The surface covered by the binder runs from a helix across neighbouring β-strands to a short loop, and mixes charged side chains with small nonpolar patches. It belongs to an HMA domain-containing protein from Sporocytophaga, of which the sequence used here may be a single domain. The binder is a 126-residue nanobody (VHH), numbered sequentially along its chain, as is the target. All structures and binding changes described here are computational predictions, not experimental observations.

Target sequence: METLQFKTNIKCGACVEKAGKALDEASEIKEWNVDINSNDKILTVKGDNISQEVVQKTLDKAGYKIVS

Starting nanobody: QVQLQESGGGLVQAGGSLTLSCAVSGLKSSSYGGGWFRQAPGKEREFVAAISRSGDSTYYTDSVKGRFTISRDNAKNTVFLQMNSLKPEDTAVYYCAAKYGSGLRFWREEKYVHYWGQGTQVTVSS

A model of the two together, with the target as the first chain:
Amino acid sequence: METLQFKTNIKCGACVEKAGKALDEASEIKEWNVDINSNDKILTVKGDNISQEVVQKTLDKAGYKIVS
Amino acid sequence: QVQLQESGGGLVQAGGSLTLSCAVSGLKSSSYGGGWFRQAPGKEREFVAAISRSGDSTYYTDSVKGRFTISRDNAKNTVFLQMNSLKPEDTAVYYCAAKYGSGLRFWREEKYVHYWGQGTQVTVSS
């Protein structure tokens, strides 16, 4: 099981709920959380065979992005 | 419009029991994980217990294991903390908390909490 972190544009609780529905549907992602209290809005994901590409595709479904 | 309202706090003798309740409104039942934190005077707020959104899994800080039980009733959109064998060191303001996401060990860090209640005082006298 791998842990990856990404800076995102997920800014609020309602945003986390919306992004979370897509994250819950991704079979590669076993656990996830968003720190909306930081400036960077860090998404932490844990799972098997996860990559930036998998996470970006998943967030795109909910209208959110990994930001540099 | 999201509100977490705690109740059930009060004064109790050491060795006694209390049940805290947290009525949740503005969040869909079963969509969030529930948790409890506490803050004693002069100390940082600390994690106590968490329960998964389904209610299937629970996680406790070591000092409360075997004495406290977190539960939820998703039909009533309510989270509970049963506190047994209370000690003076359990005296604190207890906060209900809610967060989206999965993985109960994230509850160790309050930065992942998305919504907070206002707190209810629990005082355990010796």

Most starting contacts come from the binder's CDR3. Its Y100, H114 and Y115 meet the target helix around G13, V16 and E17, while its K99, S102, F106, K111 and Y112 lie along target residues W32 to N37. In CDR2, R53 forms a salt bridge with target D24. Each candidate is compared with its parent, the best design up to that point. Substitutions always refer to the binder and lie in CDR3 unless stated otherwise.

For S102L, the prediction is essentially unchanged binding. The serine pairs its backbone with that of target W32 and makes further hydrogen bonds to target W32 and N33. Leucine keeps the backbone pairing and trades the other bonds for packing against target D24 and W32, while binder F106 gains contact with target E31 and W32. The exchange appears roughly even, and the parent stays.

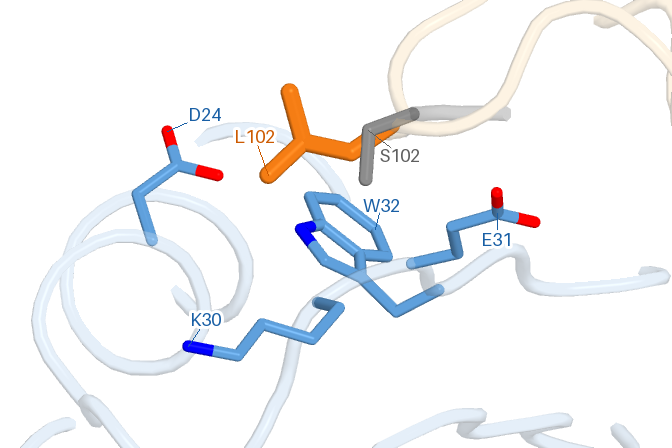
S102L is shown beside target D24, K30, E31 and W32, with the old side chain in gray, the new one in orange and target residues in blue. Throughout, dashed lines are the polar contacts of just the one model drawn; only those that persist from model to model count as bonds in the text.

In a word, predicted binding with Y100L is worse. Leucine rests on target V16 and E17 just as tyrosine does, but the neighbouring binder residues K99 and S102 lose their hydrogen bonds to target N33. New packing by K99 and F106 apparently does not compensate in this background, and the substitution is set aside.

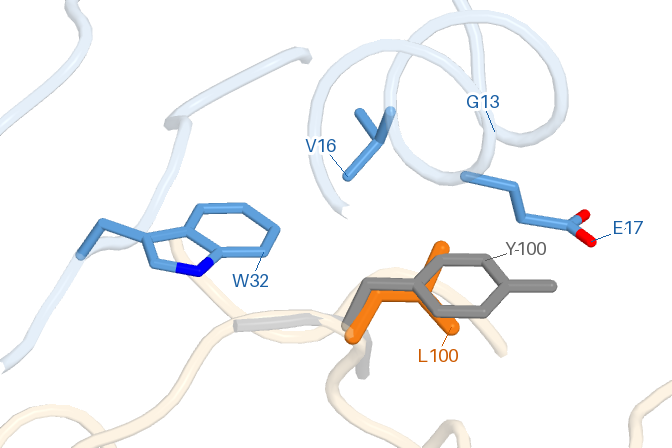
Y100L is shown with target G13, V16, E17 and W32.

The binder is next altered by Y100L, S102L and L104S together, and its predicted grip is greatly loosened. No reliable bound arrangement emerges, so new contacts cannot be assigned. In the parent, positions 100 and 102 touch the target helix and strand respectively, whereas L104 makes no stable contact. The loss cannot be divided among the substitutions.

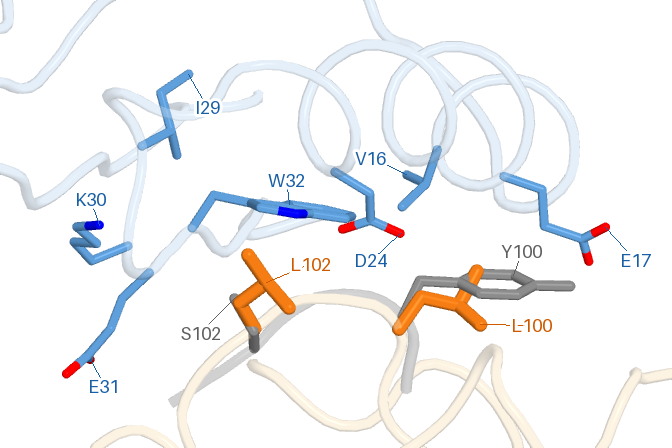
S102L and Y100L are shown among target V16, E17, D24, E31 and W32.

For the G103W variant, predicted binding strength drops sharply. The glycine only grazes target E31 and N33, and with tryptophan the complex has no dependable placement. The loop may lack room for an indole ring here, or may need backbone angles that glycine adopts most easily.

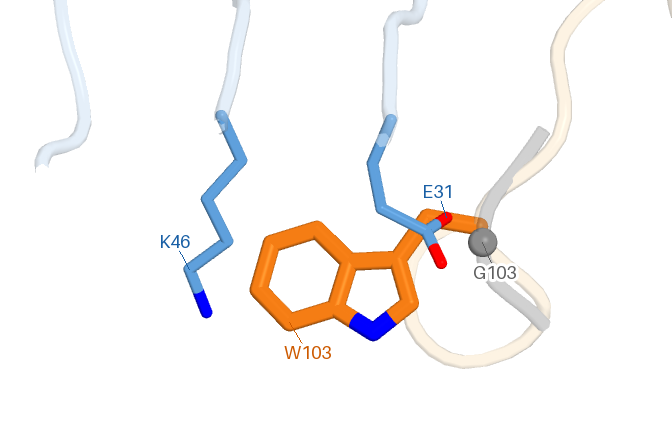
G103W is shown near target E31 and K46.

Introducing Y100W into the parent greatly weakens its modelled hold on the target. Tryptophan retains the tyrosine's packing on target V16 and E17, reaches target W32 and adds a hydrogen bond to the backbone of target G13. These contacts do not explain the loss, although the larger ring may be difficult to accommodate between helix and strand.

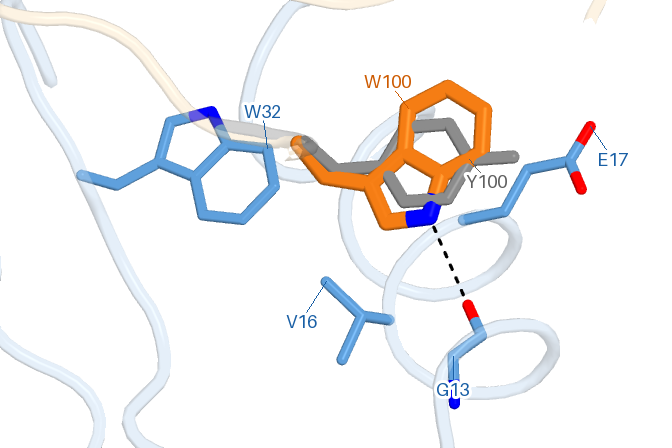
Y100W is shown with target G13, V16, E17 and W32.

Binding with G101R, F106I and V113Q is predicted to worsen greatly, and the complex is left poorly defined. In the parent, G101 brushes target W32 and N33, F106 lies against target N33, T44 and K46, and V113 just reaches target N37. Crowding by the arginine and loss of the aromatic ring are both plausible causes, but no substitution is isolated.

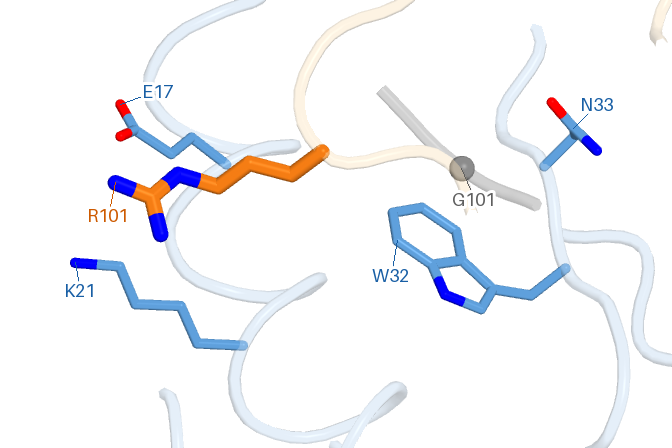
G101R is shown near target E17, K21, W32 and N33, with the variant laid onto the parent's pose.

For L104S, the prediction is much weaker binding. The leucine has no persistent contact with the target, yet the serine variant gives no trustworthy complex. Direct contacts offer no explanation, and an effect on the shape of this version of CDR3 is one possibility. The starting design remains the parent.

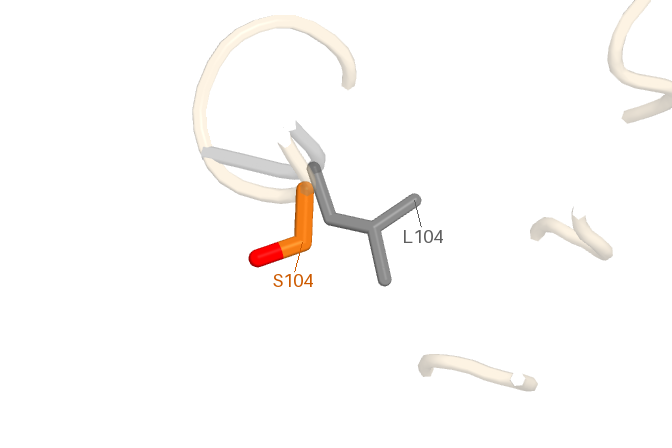
L104S is shown with no target residue close enough to be drawn.

In a word, predicted binding with K99N, S102L and R105S is better. R105 has no stable target contact, whereas S105 hydrogen-bonds to target E31 and K46, which suits a hydroxyl able to both donate and accept. L102 keeps the backbone pairing with target W32 and packs against target E31 and W32. N99 only brushes target N33, giving up the lysine's hydrogen bond, while binder Y100 gains contact with target G13 and binder F106 with target E31 and W32. Since S102L alone is about neutral, the gain probably involves position 99 or 105, though neither is isolated. This candidate becomes the parent.

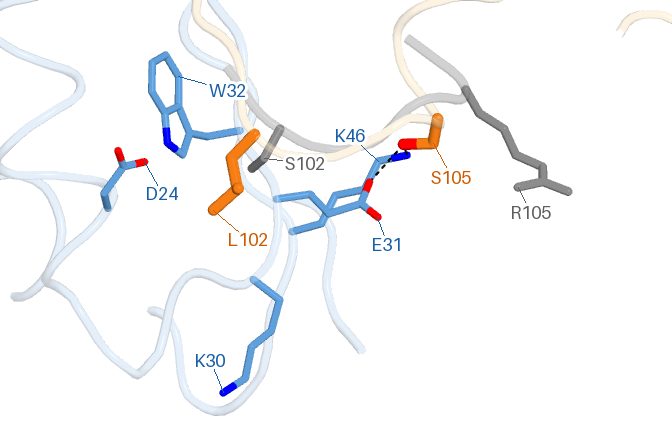
S102L and R105S are shown with target D24, K30, E31, W32 and K46.

The new parent is altered by Y100L and L104S, and its predicted grip is tightened. L100 covers target G13, V16 and E17 as the tyrosine does, and position 104 only skims target E31 with either side chain. Elsewhere, binder N99 gains a hydrogen bond to target N33, S105 packs against target K46, and L27 in CDR1 reaches target E17, although L102, F106 and Y112 each shed some packing.

Both substitutions are carried forward, even though each is unfavourable alone in the starting design. This candidate differs from the earlier Y100L, S102L and L104S combination only by K99N and R105S, so the predicted effect of the same residues depends strongly on the rest of the loop.

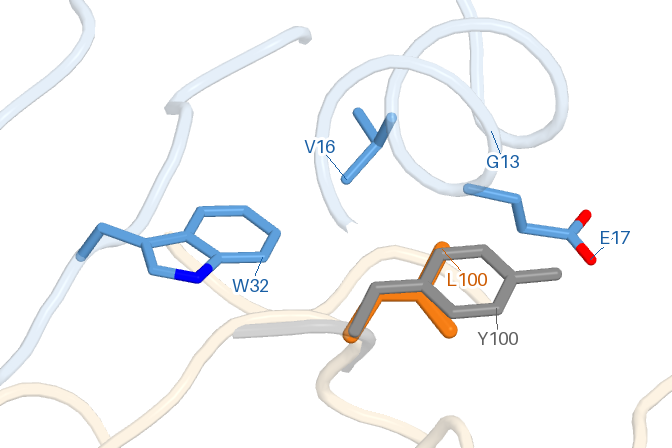
Y100L is shown against target G13, V16, E17 and W32.

For the R108T variant, predicted binding strength grows. Neither arginine nor threonine makes a lasting contact with the target, so the interface does not account for the gain. Removing a positive charge or altering the loop's conformational preferences might act indirectly. R108T joins the parent.

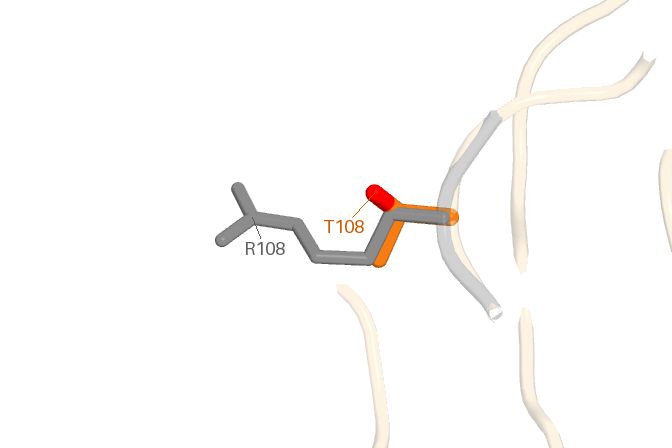
R108T is shown with no target residue near enough to be drawn.

Introducing R53K in CDR2 together with F106Y greatly loosens the modelled grip. Lysine preserves the salt bridge to target D24, and tyrosine covers the same target residues as phenylalanine: E31, W32, N33 and T44. However, binder S105 loses its packing on target K46 and binder Y115 loses a hydrogen bond to target E17, while Y112 gains contact with target V34. These modest shifts explain little of so large a loss, and either conservative substitution could be responsible.

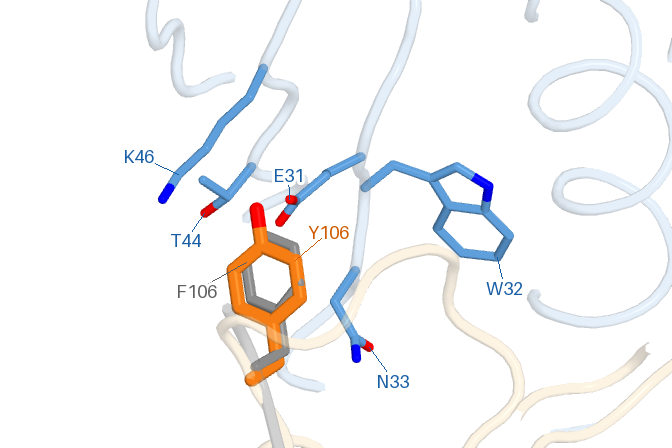
F106Y is shown with target E31, W32, N33, T44 and K46.

Binding with N99G is predicted to worsen markedly. The asparagine hydrogen-bonds to target N33, whereas glycine makes no sustained contact. Binder L100 also loses its packing on target G13, and S105 on target K46, although Y112 picks up target V34. The side chain at 99 probably serves both as a polar partner and as a restraint on the loop, and it is retained.

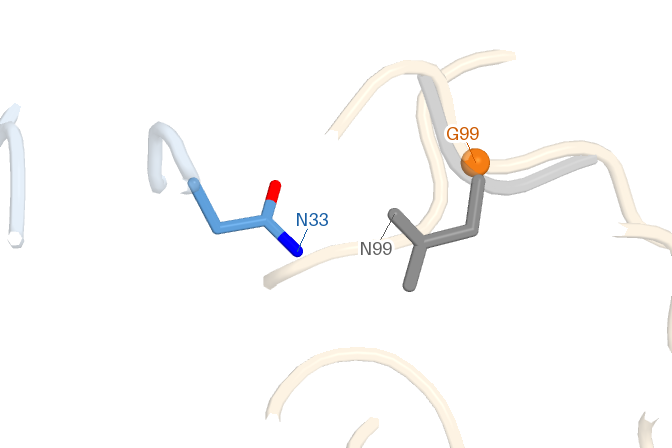
N99G is shown beside target N33.

For L100Y, G101D and S105T, the prediction is far weaker binding, with no credible bound arrangement. The substitutions affect the leucine on the target helix, the glycine beside target W32 and N33, and the serine bonded to target E31 and K46. Tyrosine at 100 is compatible with earlier parents, which casts suspicion on the added charge at 101 or the branched side chain at 105, but the effects are not separated.

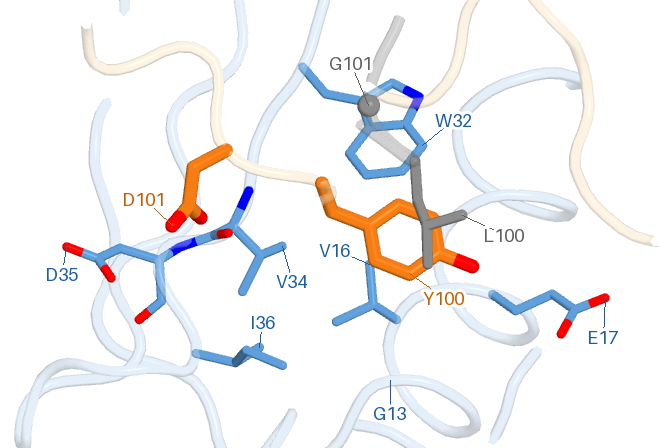
L100Y and G101D are shown among target G13, V16, E17, W32, V34, D35 and I36.

In a word, predicted binding with L100N is worse, and by a wide margin. The leucine packs against target G13, V16 and E17, while the asparagine variant cannot be placed with confidence. The two side chains are similar in size, so the result suggests that the patch around target V16 prefers a nonpolar surface to an amide.

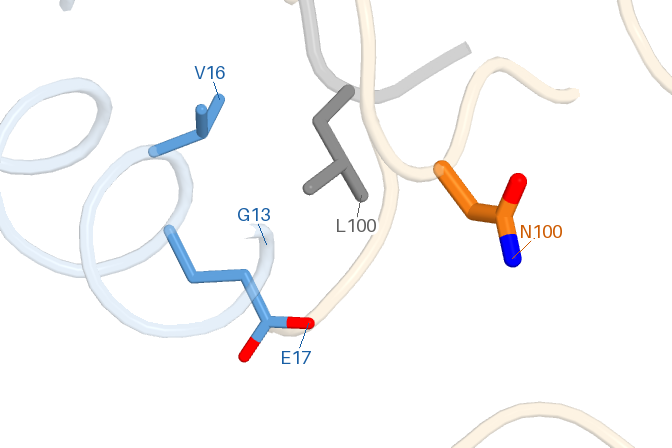
L100N is shown with target G13, V16 and E17.

The binder is altered by R53N in CDR2 and Y112T, and its predicted grip is severely loosened. No well-defined complex results. Neutral asparagine cannot reproduce the arginine's salt bridge with target D24, and threonine lacks the ring that Y112 lays against target N33. Either loss, or both, may underlie the outcome.

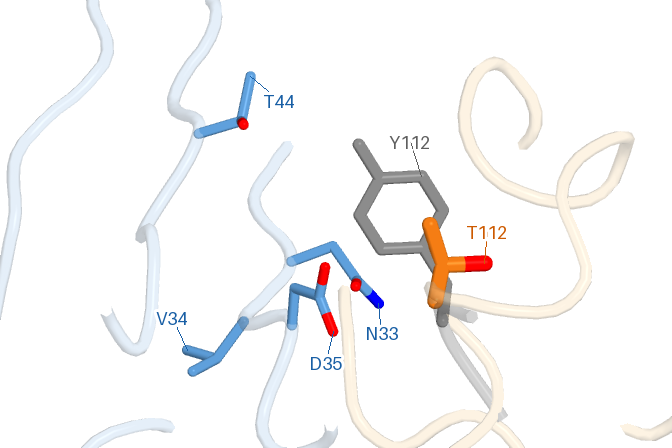
Y112T is shown near target N33, V34, D35 and T44.

For the variant with S105D and F106W, predicted binding strength shrinks. Aspartate replaces the serine's hydrogen bonds with a salt bridge to target K46, but also brings a negative charge close to target E31. Tryptophan keeps the packing on target W32, N33 and T44 and bonds to the W32 backbone, but loses target E31. Binder K111 and Y115 gain hydrogen bonds, while L100 loses contact with target G13. Repulsion from target E31 is a plausible cost, although the larger ring may contribute, and the parent is kept.

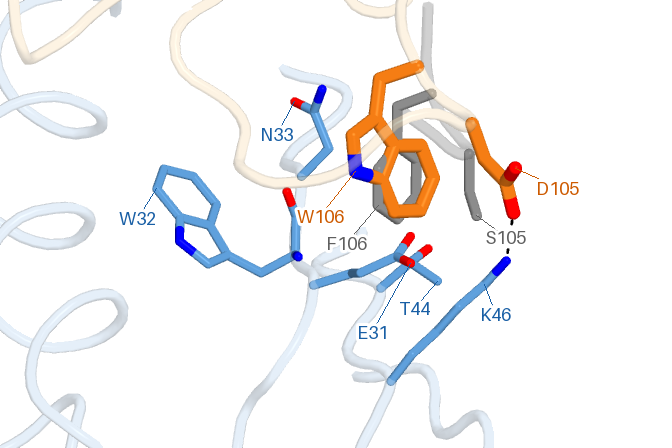
F106W and S105D are shown with target E31, W32, N33, T44 and K46.

Introducing L102S and H114S into the parent greatly weakens its predicted hold. S102 maintains both backbone pairing and packing with target W32. S114 keeps a hydrogen bond to the backbone of target V34 and adds one to target N37, but lacks the histidine's packing on target V16 and I36 and its bond to target N33. Nearby contacts rearrange: binder L100 leaves target G13 for V34 and I36, N99 loses its bond to target N33, and in CDR1 a salt bridge from K28 to target E17 replaces the packing by L27. Serine and leucine at 102 are nearly equivalent in the starting design, so H114S is the likelier cause, though it is not tested alone.

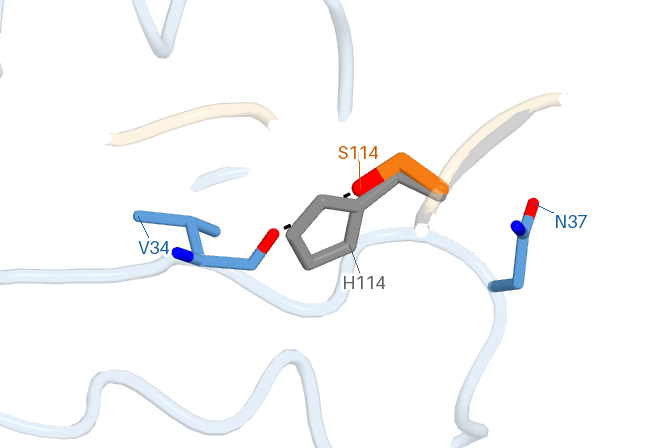
H114S is shown with target V34 and N37, with the old binder laid onto the new pose.

Binding with L102I and H114D is predicted to worsen greatly, leaving the bound position uncertain. Isoleucine branches next to the backbone that pairs with target W32 in the parent, and aspartate puts a charge where the histidine ring covers target V16 and I36. Both could be disruptive, and their contributions remain unresolved.

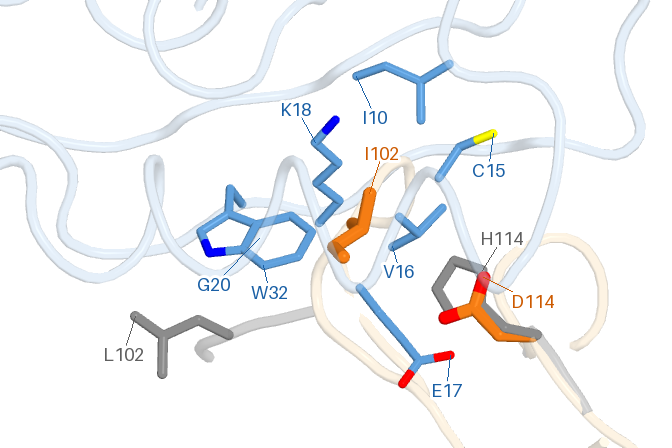
L102I and H114D are shown with target residues including V16, E17 and W32, with the variant laid onto the parent's pose.

For G101W, the prediction is much weaker binding, and no reliable complex is obtained. The glycine lightly touches target W32 and N33, just before the backbone pairing at binder position 102. A large side chain probably has no room there. Every candidate that replaces G101 fares poorly, though only this one isolates the position.

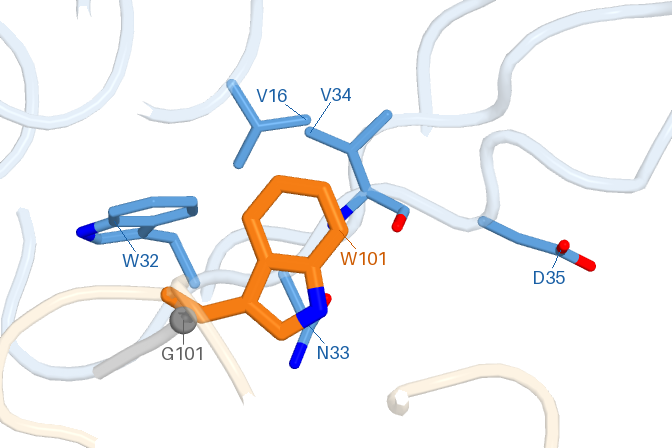
G101W is shown near target V16, W32, N33, V34 and D35, with the variant laid onto the parent's pose.

The best design overall is the candidate that adds R108T, carrying K99N, Y100L, S102L, L104S, R105S and R108T relative to the start. Its predicted binding is far better than that of the starting nanobody, and its interface is modelled with confidence.

Final sequence: QVQLQESGGGLVQAGGSLTLSCAVSGLKSSSYGGGWFRQAPGKEREFVAAISRSGDSTYYTDSVKGRFTISRDNAKNTVFLQMNSLKPEDTAVYYCAANLGLGSSFWTEEKYVHYWGQGTQVTVSS

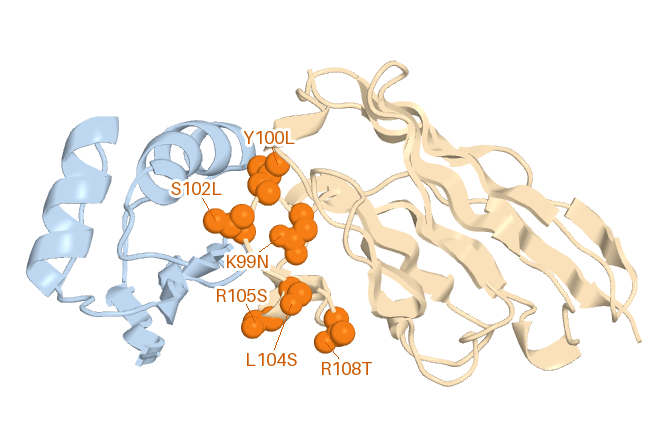
The final complex is shown with the target in pale blue, the binder in pale orange and the side chains that differ from the start as orange spheres.

For this target, the predictions favour a CDR3 that pairs its backbone with target W32 through position 102 while covering the adjacent helix. They favour a medium-sized nonpolar residue at 100 against target G13, V16 and E17, with leucine suitable in the final loop, and a polar side chain at 99 that can bond to target N33. The best design also has leucine at 102, a small neutral hydroxyl at 105 between target E31 and K46, and phenylalanine at 106 across the strands. R53 opposite target D24, Y112 against target N33 and H114 over target V16 and I36 appear worth keeping, although the evidence comes only from combined substitutions.

The predictions disfavour bulk in place of the glycines at 101 and 103, tryptophan or asparagine at 100, removal of the side chain at 99 and, less certainly, a negative charge beside target E31. Positions with little or no direct contact also matter: threonine is favoured over arginine at 108, and serine at 104 is tolerated only alongside other changes in the loop.